Side-chain swaps in a nanobody modelled against a plant HscB domain

The starting design was a 125-residue nanobody (VHH) with no reliably predicted position on its target, the C-terminal oligomerisation domain-containing co-chaperone HscB from flowering plants (Mesangiospermae). All structures and outcomes here were computed, and statements about binding reflect the predicted quality of the interface, without support from experiment.

Target sequence: MQLEGAHVDEEQTVSDPELLAEIMEIREAVEEVANPPALQQIQFQVKGSLDHWSKSFENAFKKRKFKEAITSIQRMTYYSRINEEIMRKL

Starting nanobody: QVQLQESGGGLVQPGGSLRLSCAASGFNLSDYAMGWFRQAPGKEREFVAASYQKFGPTNYADSVKGRFTISTDNAKNTVYLQMNSLNSGDTAVYYCAALDVLGPLVDDGDVEEYWGQGTQVTVSS

Predicted structure:
């Protein structure tokens, strides 16, 4: 536990418990699944999420809503790492 | 001490081409979202192009799609904007912008954004 310093962004830490739970569930499913059709189904959903957040980034960045743009990039990073794990197993 | 320095602007005839450069120092381009904006006299600064290297290069304003290309050279820590088929509507000061997407938590919660001083592009008509 090293929270010493200035501020912890409570909204960033707490505001996405549902996202973090979703990410954990997807990673566990990818870890447990061995057959390619099931992995490809998970990959389809992950790529849909990547596309969603890529469009969110574009909209936020062009409107100079930079906090939203960074949020979109951070979410895409989670899904991109999952997609890389799927690709290694396929 | 993040710094962005634009260059490559100038006077060009309609239909011509220019390549803008944005040299970055103090950070690694691969960890930043990079973009180009422009501001014509009497208008608000508007989006031109954006890229975050990890997910592919490019989002473009509708007015420049097919004519402009954003790209990067990591060895030179430089982002470029290739501008083709220029017209008088492209006359503006062009600004490079960088967003720190992987930096540490910031005490005041502000997004760390960085801007260059701009480079003038003038398309003669």
């Amino acid at each position: 536990m090293q929270l010493e310093g200035a501020h912890v962004d409570e909204e960033q830490t707490v505001s996405d418990p549902e996202l973090l739970a979703e990410i954990m569930e997807i990673r566990e499913a990818v870890e447990e699944v061995a057959n390619p059709p099931a992995l490809q189904q998970i990959q389809f959903q992950v790529k849909g999420s990547l596309d969603h957040w890529s469009k969110s980034f574009e909209n936020a960045f062009k409107k100079r809503k930079f906090k939203e743009a960074i949020t979109s990039i951070q979410r895409m990073t989670y899904y991109s790492r999952i997609n890389e794990e799927i690709m290694r197993k396929l | 001490q993040v710094q962005l320095q634009e260059s490559g602007g100038g006077l060009v005839q309609p239909g011509g081409s220019l390549r803008l450069s944005c040299a970055a120092s103090g950070f690694n381009l691969s960890d930043y979202a990079m973009g180009w904006f422009r501001q014509a006299p009497g208008k608000e600064r508007e989006f031109v192009a954006a890229s975050y290297q990890k997910f592919g290069p490019t989002n473009y304003a509708d007015s420049v799609k097919g004519r402009f290309t954003i790209s990067t050279d990591n060895a030179k820590n430089t982002v470029y904007l290739q501008m083709n088929s220029l017209n008088s509507g492209d006359t503006a000061v062009y600004y490079c912008a960088a967003l720190d997407v992987l930096g540490p938590l910031v005490d005041d919660g502000d997004v760390e954004e960085y801007w260059g001083q701009g480079t003038q592009v003038t398309v003669s008509s």

Residues are numbered sequentially along each chain, not by an antibody scheme. Every swap was made in the binder, and each variant was compared with the baseline, meaning the best design up to that point.

1. A50I, in CDR2, scored below the starting design. The swap replaced a methyl group with a larger, branched hydrocarbon side chain. Neither the alanine nor the isoleucine version settled into a dependable complex, so there were no contacts to explain the difference. The starting design remained the baseline.

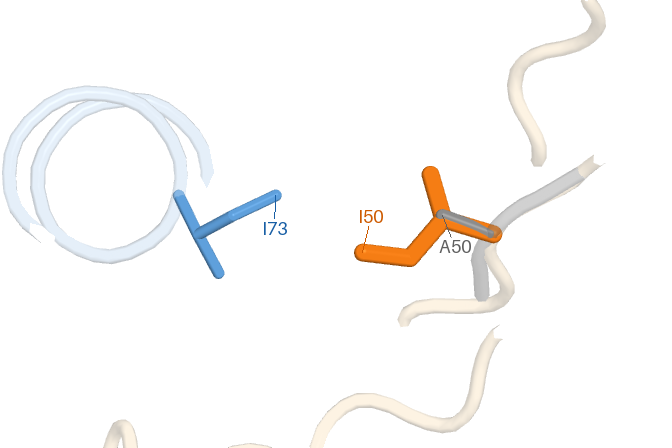
A50I near target I73, with the old binder laid onto the new pose; the old side chain is gray, the new one orange and target residues blue. Each close-up shows one of several predicted models, with close polar atoms joined by dashes; some don't hold up in repeat predictions, and the text doesn't count them.

2. P57I, in CDR2, was strongly favored by the calculation. With proline the binder had no defined placement, whereas with isoleucine it docked, and the new side chain lay against target F57 and M76. These aromatic and sulfur-containing side chains offer a nonpolar surface well suited to a branched hydrocarbon, which probably helped to anchor the loop. Removing the proline ring may also have let the backbone adjust. This variant became the baseline.

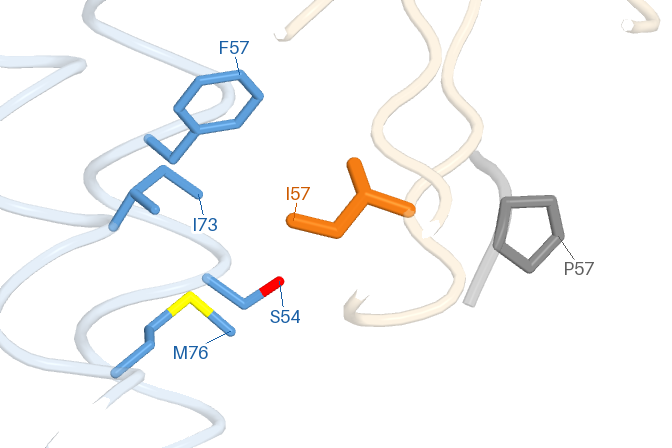
P57I with target S54, F57, I73 and M76.

3. L99E, in CDR3, was predicted to be severely damaging. Binder L99 had rested against target F61, F66 and I70, an entirely hydrophobic group, and with glutamate there the complex could no longer be placed with confidence. A carboxylate is costly to strip of water, and none of those side chains could offer it a charge or a hydrogen bond in return. That mismatch was the likely cause, and leucine was retained.

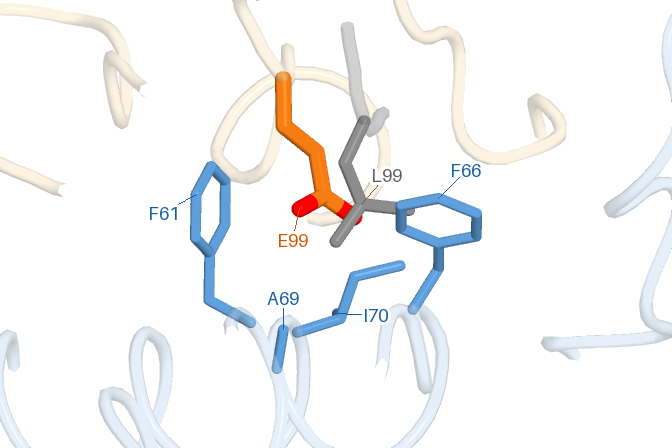
L99E with target F61, F66, A69 and I70.

4. G35D+N59Y+V101F+D108P scored far below the baseline. Beforehand, binder G35 in CDR1 had grazed target F61, and N59 in CDR2 had leaned on target E58. In CDR3, V101 had contacted target I73 and D108 had formed a salt bridge with target K67. The variant had no reliable pose. A charge beside F61, extra bulk at 59 or 101, or a proline constraint on CDR3 could each have contributed, but their effects could not be separated. None of the swaps was kept.

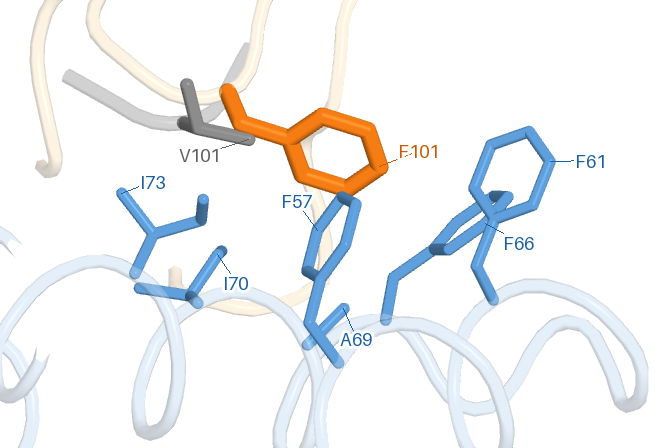
V101F with target F57, F61, F66, A69, I70 and I73.

5. A33I, in CDR1, was predicted to be tolerated, with no clear change in standing. Alanine had touched target F57, while isoleucine reached both F57 and F61, and binder framework residue F37 gained a contact with target F66. The site evidently had room for a larger nonpolar side chain, although the added packing brought no computed advantage. The baseline kept its alanine.

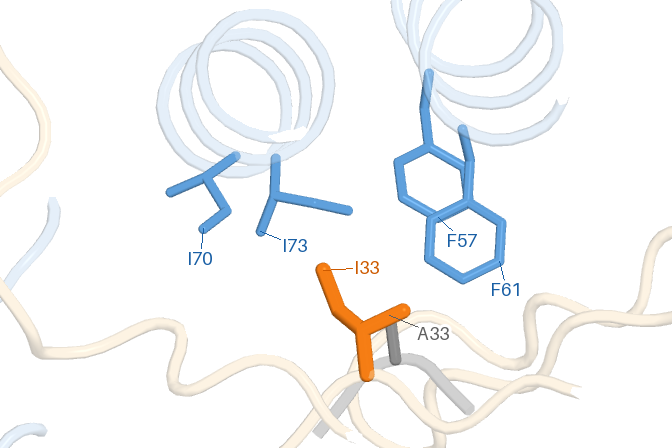
A33I with target F57, F61, I70 and I73.

6. Y52F, in CDR2, was inferior by the score. Both rings lay against target I73, and the variant even added a contact between binder L105 and target Q12, so the contacts did not account for the decline. The only chemical difference was the tyrosine hydroxyl, which may have helped by facing solvent or supporting the loop's shape. Tyrosine stayed.

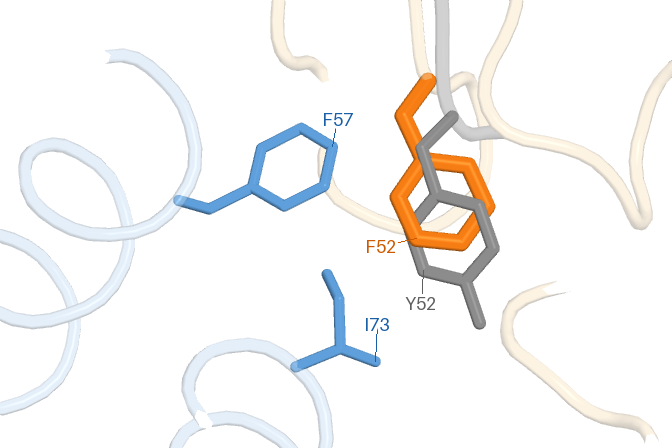
Y52F with target F57 and I73.

7. D108S, in CDR3, scored level with the baseline. The aspartate had paired with target K67, whereas serine made no lasting contact with the target. The salt bridge therefore appeared dispensable, as surface ion pairs often are when water solvates the separated charges well. The swap was not carried forward.

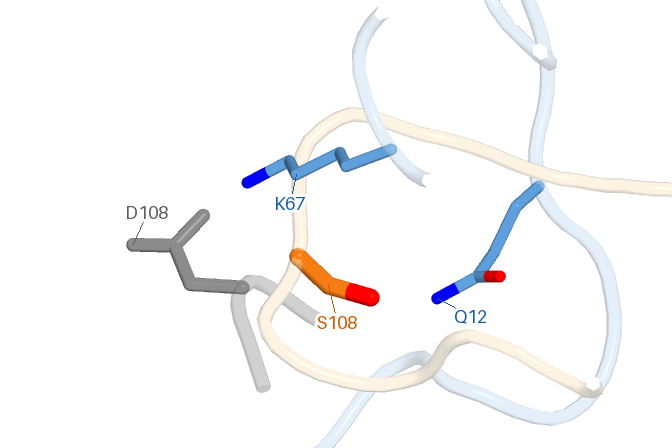
D108S with target Q12 and K67, the old binder laid onto the new pose.

8. A33L+Y52F+F55L+P104H was heavily disfavored by the calculation. In the baseline, binder A33 had met target F57, Y52 had met target I73, and F55 in CDR2 had spread across target I73, M76, T77 and S80. Binder P104 in CDR3 had no persistent partner. After the swaps, no trustworthy binding arrangement remained. Y52F had been unfavorable alone and may have contributed, but the larger decline could not be assigned to any one change. The baseline was unchanged.

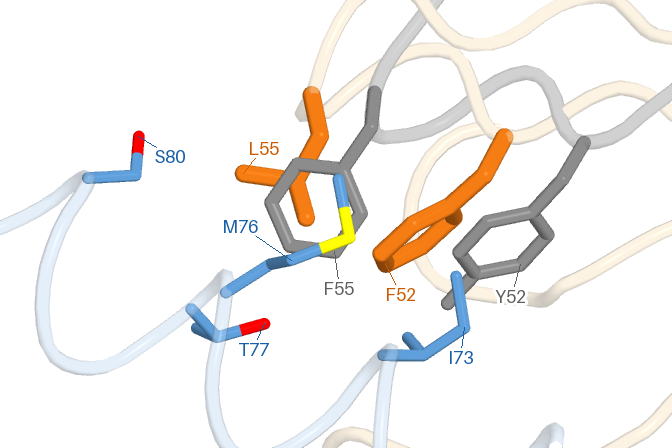
F55L and Y52F with target I73, M76, T77 and S80.

9. I57R, in CDR2, was expected to reduce affinity. Arginine gave up the isoleucine's packing on target F57 and M76 and instead lay against target S54, donating a hydrogen bond to it. Nearby, binder F55 lost its contact with target I73. The complex still formed in the model, but the new polar interaction apparently did not repay the lost hydrophobic burial. Isoleucine, the best of the residues tried here, was retained.

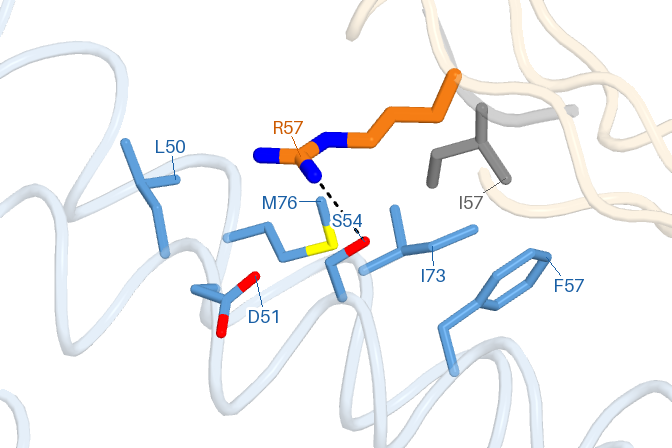
I57R with target L50, D51, S54, F57, I73 and M76.

10. L105F, in CDR3, was neither favored nor disfavored. Leucine had contacted target I70, but phenylalanine found no stable partner. Elsewhere, binder N59 gained a hydrogen bond to target K62, while binder F55 lost target T77 and binder I57 lost target M76. Either these shifts offset one another or each mattered little. The swap was not adopted.

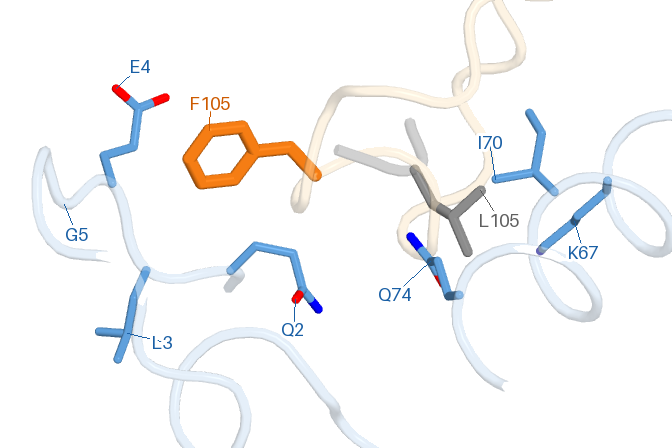
L105F with target residues including K67, I70 and Q74.

11. L105Y, in CDR3, was predicted to be tolerated, without benefit. Like phenylalanine, tyrosine dropped the contact with target I70 and established no steady replacement. That both aromatic residues could do so without penalty suggested that binder position 105 was peripheral to the interface. The baseline stood.

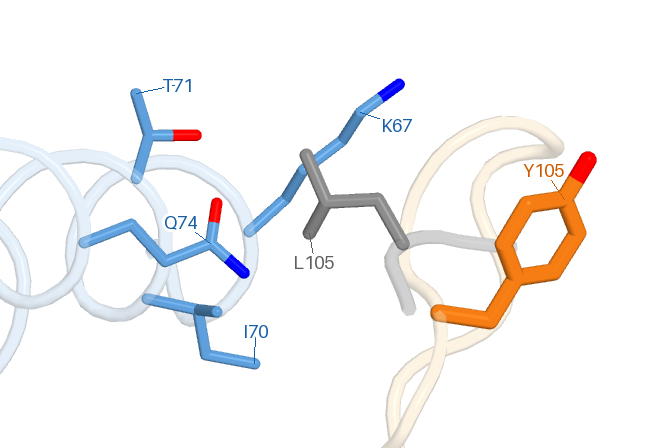
L105Y with target K67, I70, T71 and Q74.

12. F55L, in CDR2, was expected to enhance affinity. Leucine preserved the phenylalanine's contacts with target I73 and M76 and relinquished those with target T77 and S80. The footprint thus shrank to its hydrophobic part. A smaller, more flexible side chain may have fitted there more comfortably than a rigid ring extending over hydroxyl-bearing residues. The result also showed that F55L was not harmful in itself, despite its presence in variant 8. It joined P57I in the baseline.

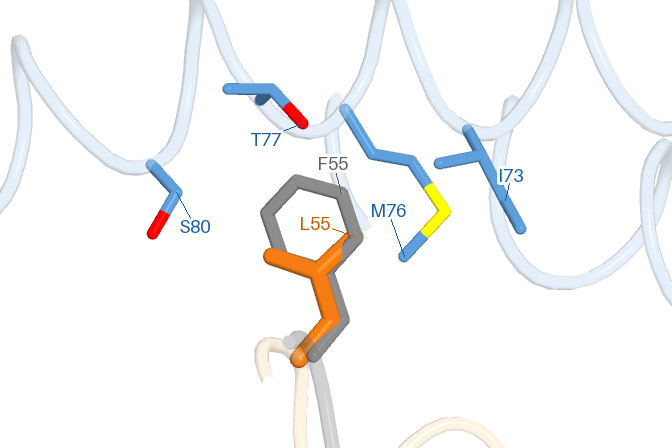
F55L with target I73, M76, T77 and S80.

13. A33I+L99V+V101P+L102R was superior by the score. In CDR1, binder I33 again extended the contact with target F57 to include F61. In CDR3, V99 held target F66 and I70 but no longer reached F61. Binder position 101 exchanged packing on target I73 for a backbone hydrogen bond to target Q74, and position 102, previously without a steady partner, also made a backbone hydrogen bond to Q74. Proline may have stiffened the loop in a shape suited to these bonds, and I33 may have covered the part of F61 vacated by leucine. No individual swap could be credited, and A33I alone had been neutral on an earlier baseline. All four were carried forward.

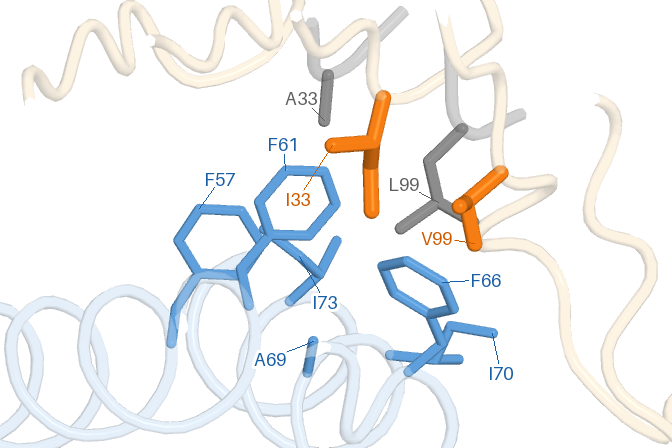
L99V and A33I with target F57, F61, F66, A69, I70 and I73.

14. G109Q, in CDR3, left the score essentially unchanged. Neither glycine nor glutamine engaged the target consistently, although binder P101 picked up a contact with target I73. Position 109 seemed to lie outside the interface, where a polar side chain could remain in solvent at little cost. Glycine was kept.

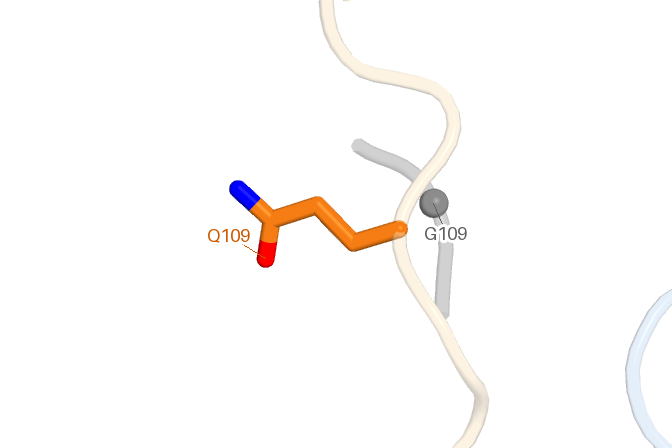
G109Q, with no target residue close enough to be drawn.

15. I33Q+G35D+R102Y+D107Y was expected to reduce affinity sharply. In the baseline, binder I33 had covered target F57 and F61, G35 had brushed F61, R102 had made its backbone hydrogen bond to target Q74, and D107 had been free of steady contacts. The variant lacked a credible docked structure. Placing an amide and a carboxylate against the target's phenylalanines was a plausible cause, and G35D had also been present in variant 4. However, none of these swaps was tested alone, and the CDR3 changes could not be excluded. The set was discarded.

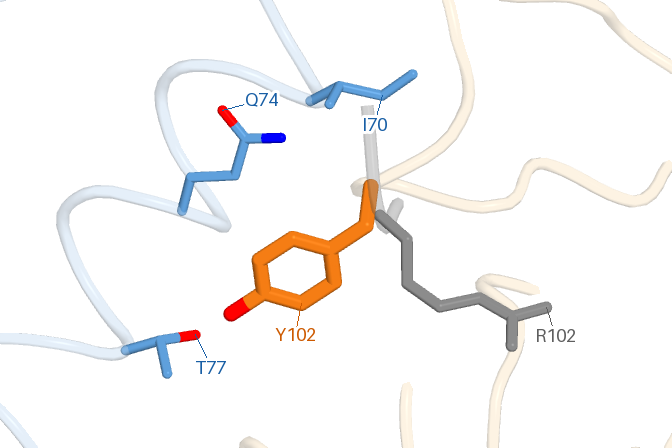
R102Y with target I70, Q74 and T77, the variant laid onto the earlier design's pose.

16. L105E, in CDR3, scored on a par with the baseline. By this stage leucine only skimmed target E11, and glutamate made no sustained contact; binder P101 again gained packing on target I73. The same substitution had been severely damaging at binder position 99. The contrast suggested that position 105 was exposed enough for a charge to stay hydrated. The swap was not retained.

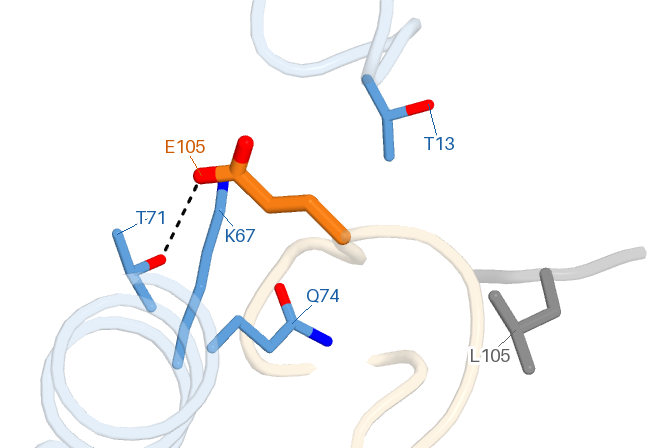
L105E with target T13, K67, T71 and Q74, the old binder laid onto the new pose.

17. V99R, in CDR3, was strongly disfavored by the calculation. Valine had sat against target F66 and I70, and arginine left the binder without a well-defined pose. Both a negative and a positive residue had now been highly unfavorable here, whereas leucine and valine each supported a docked complex. The site therefore appeared to need an uncharged, hydrophobic side chain, although the length of arginine may have added to the problem. Valine remained.

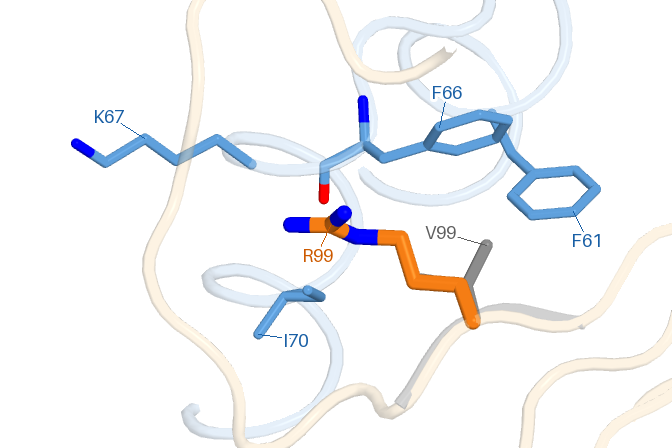
V99R with target F61, F66, K67 and I70, the variant laid onto the earlier design's pose.

18. V106Y, in CDR3, was predicted to be neutral. Valine had no regular target contact, and tyrosine made only a glancing one with target Q12, while binder P101 once more gained target I73. So slight an encounter probably buried too little of the ring to matter. The baseline was not replaced.

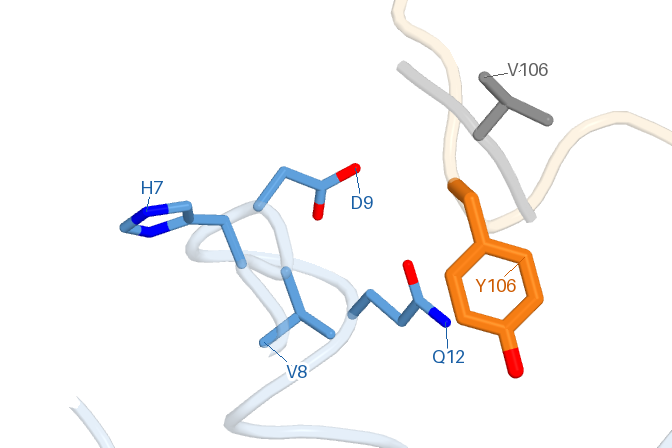
V106Y with target H7, V8, D9 and Q12.

The best design overall was variant 13, which carried A33I+F55L+P57I+L99V+V101P+L102R relative to the start. It scored far above the starting design, and its interface was predicted with confidence.

Final nanobody: QVQLQESGGGLVQPGGSLRLSCAASGFNLSDYIMGWFRQAPGKEREFVAASYQKLGITNYADSVKGRFTISTDNAKNTVYLQMNSLNSGDTAVYYCAAVDPRGPLVDDGDVEEYWGQGTQVTVSS

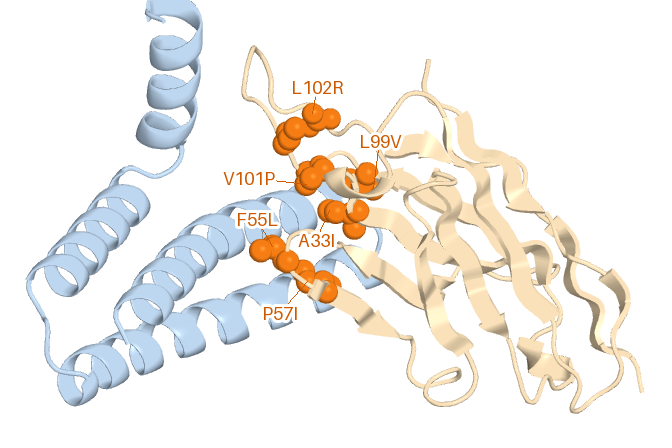
The final complex, with the target pale blue, the binder pale orange and side chains that differ from the start shown as orange spheres.

The predictions favored a binder that covered the target's largely hydrophobic helical surface, formed by F57, F61, F66, I70, I73 and M76. Aliphatic side chains suited its main anchoring sites: isoleucine at binder 57 against target F57 and M76, leucine at 55 against target I73 and M76, and valine or leucine at 99 against target F66 and I70. Binder 33 accepted alanine or isoleucine beside the target's phenylalanines, and tyrosine was preferred to phenylalanine at 52. The best design also made backbone hydrogen bonds from P101 and R102 to target Q74, though their separate value was not established.

Binder framework residues F37, F47 and W115, together with V111 and E113 in CDR3, completed the modelled cover over target F61, K62, R64, F66, K67 and I70, but were never varied. Binder A50 lay against target F61, and N59 against target E58. The calculations argued against charge at binder 57 and especially at 99 and, less conclusively, against polar residues at 33 and 35 or added bulk at 50. They offered little reward for the swaps tried at 105, 106, 108 and 109, and favored close nonpolar fit at the center of the site over a salt bridge or extra aromatic rings at its edge.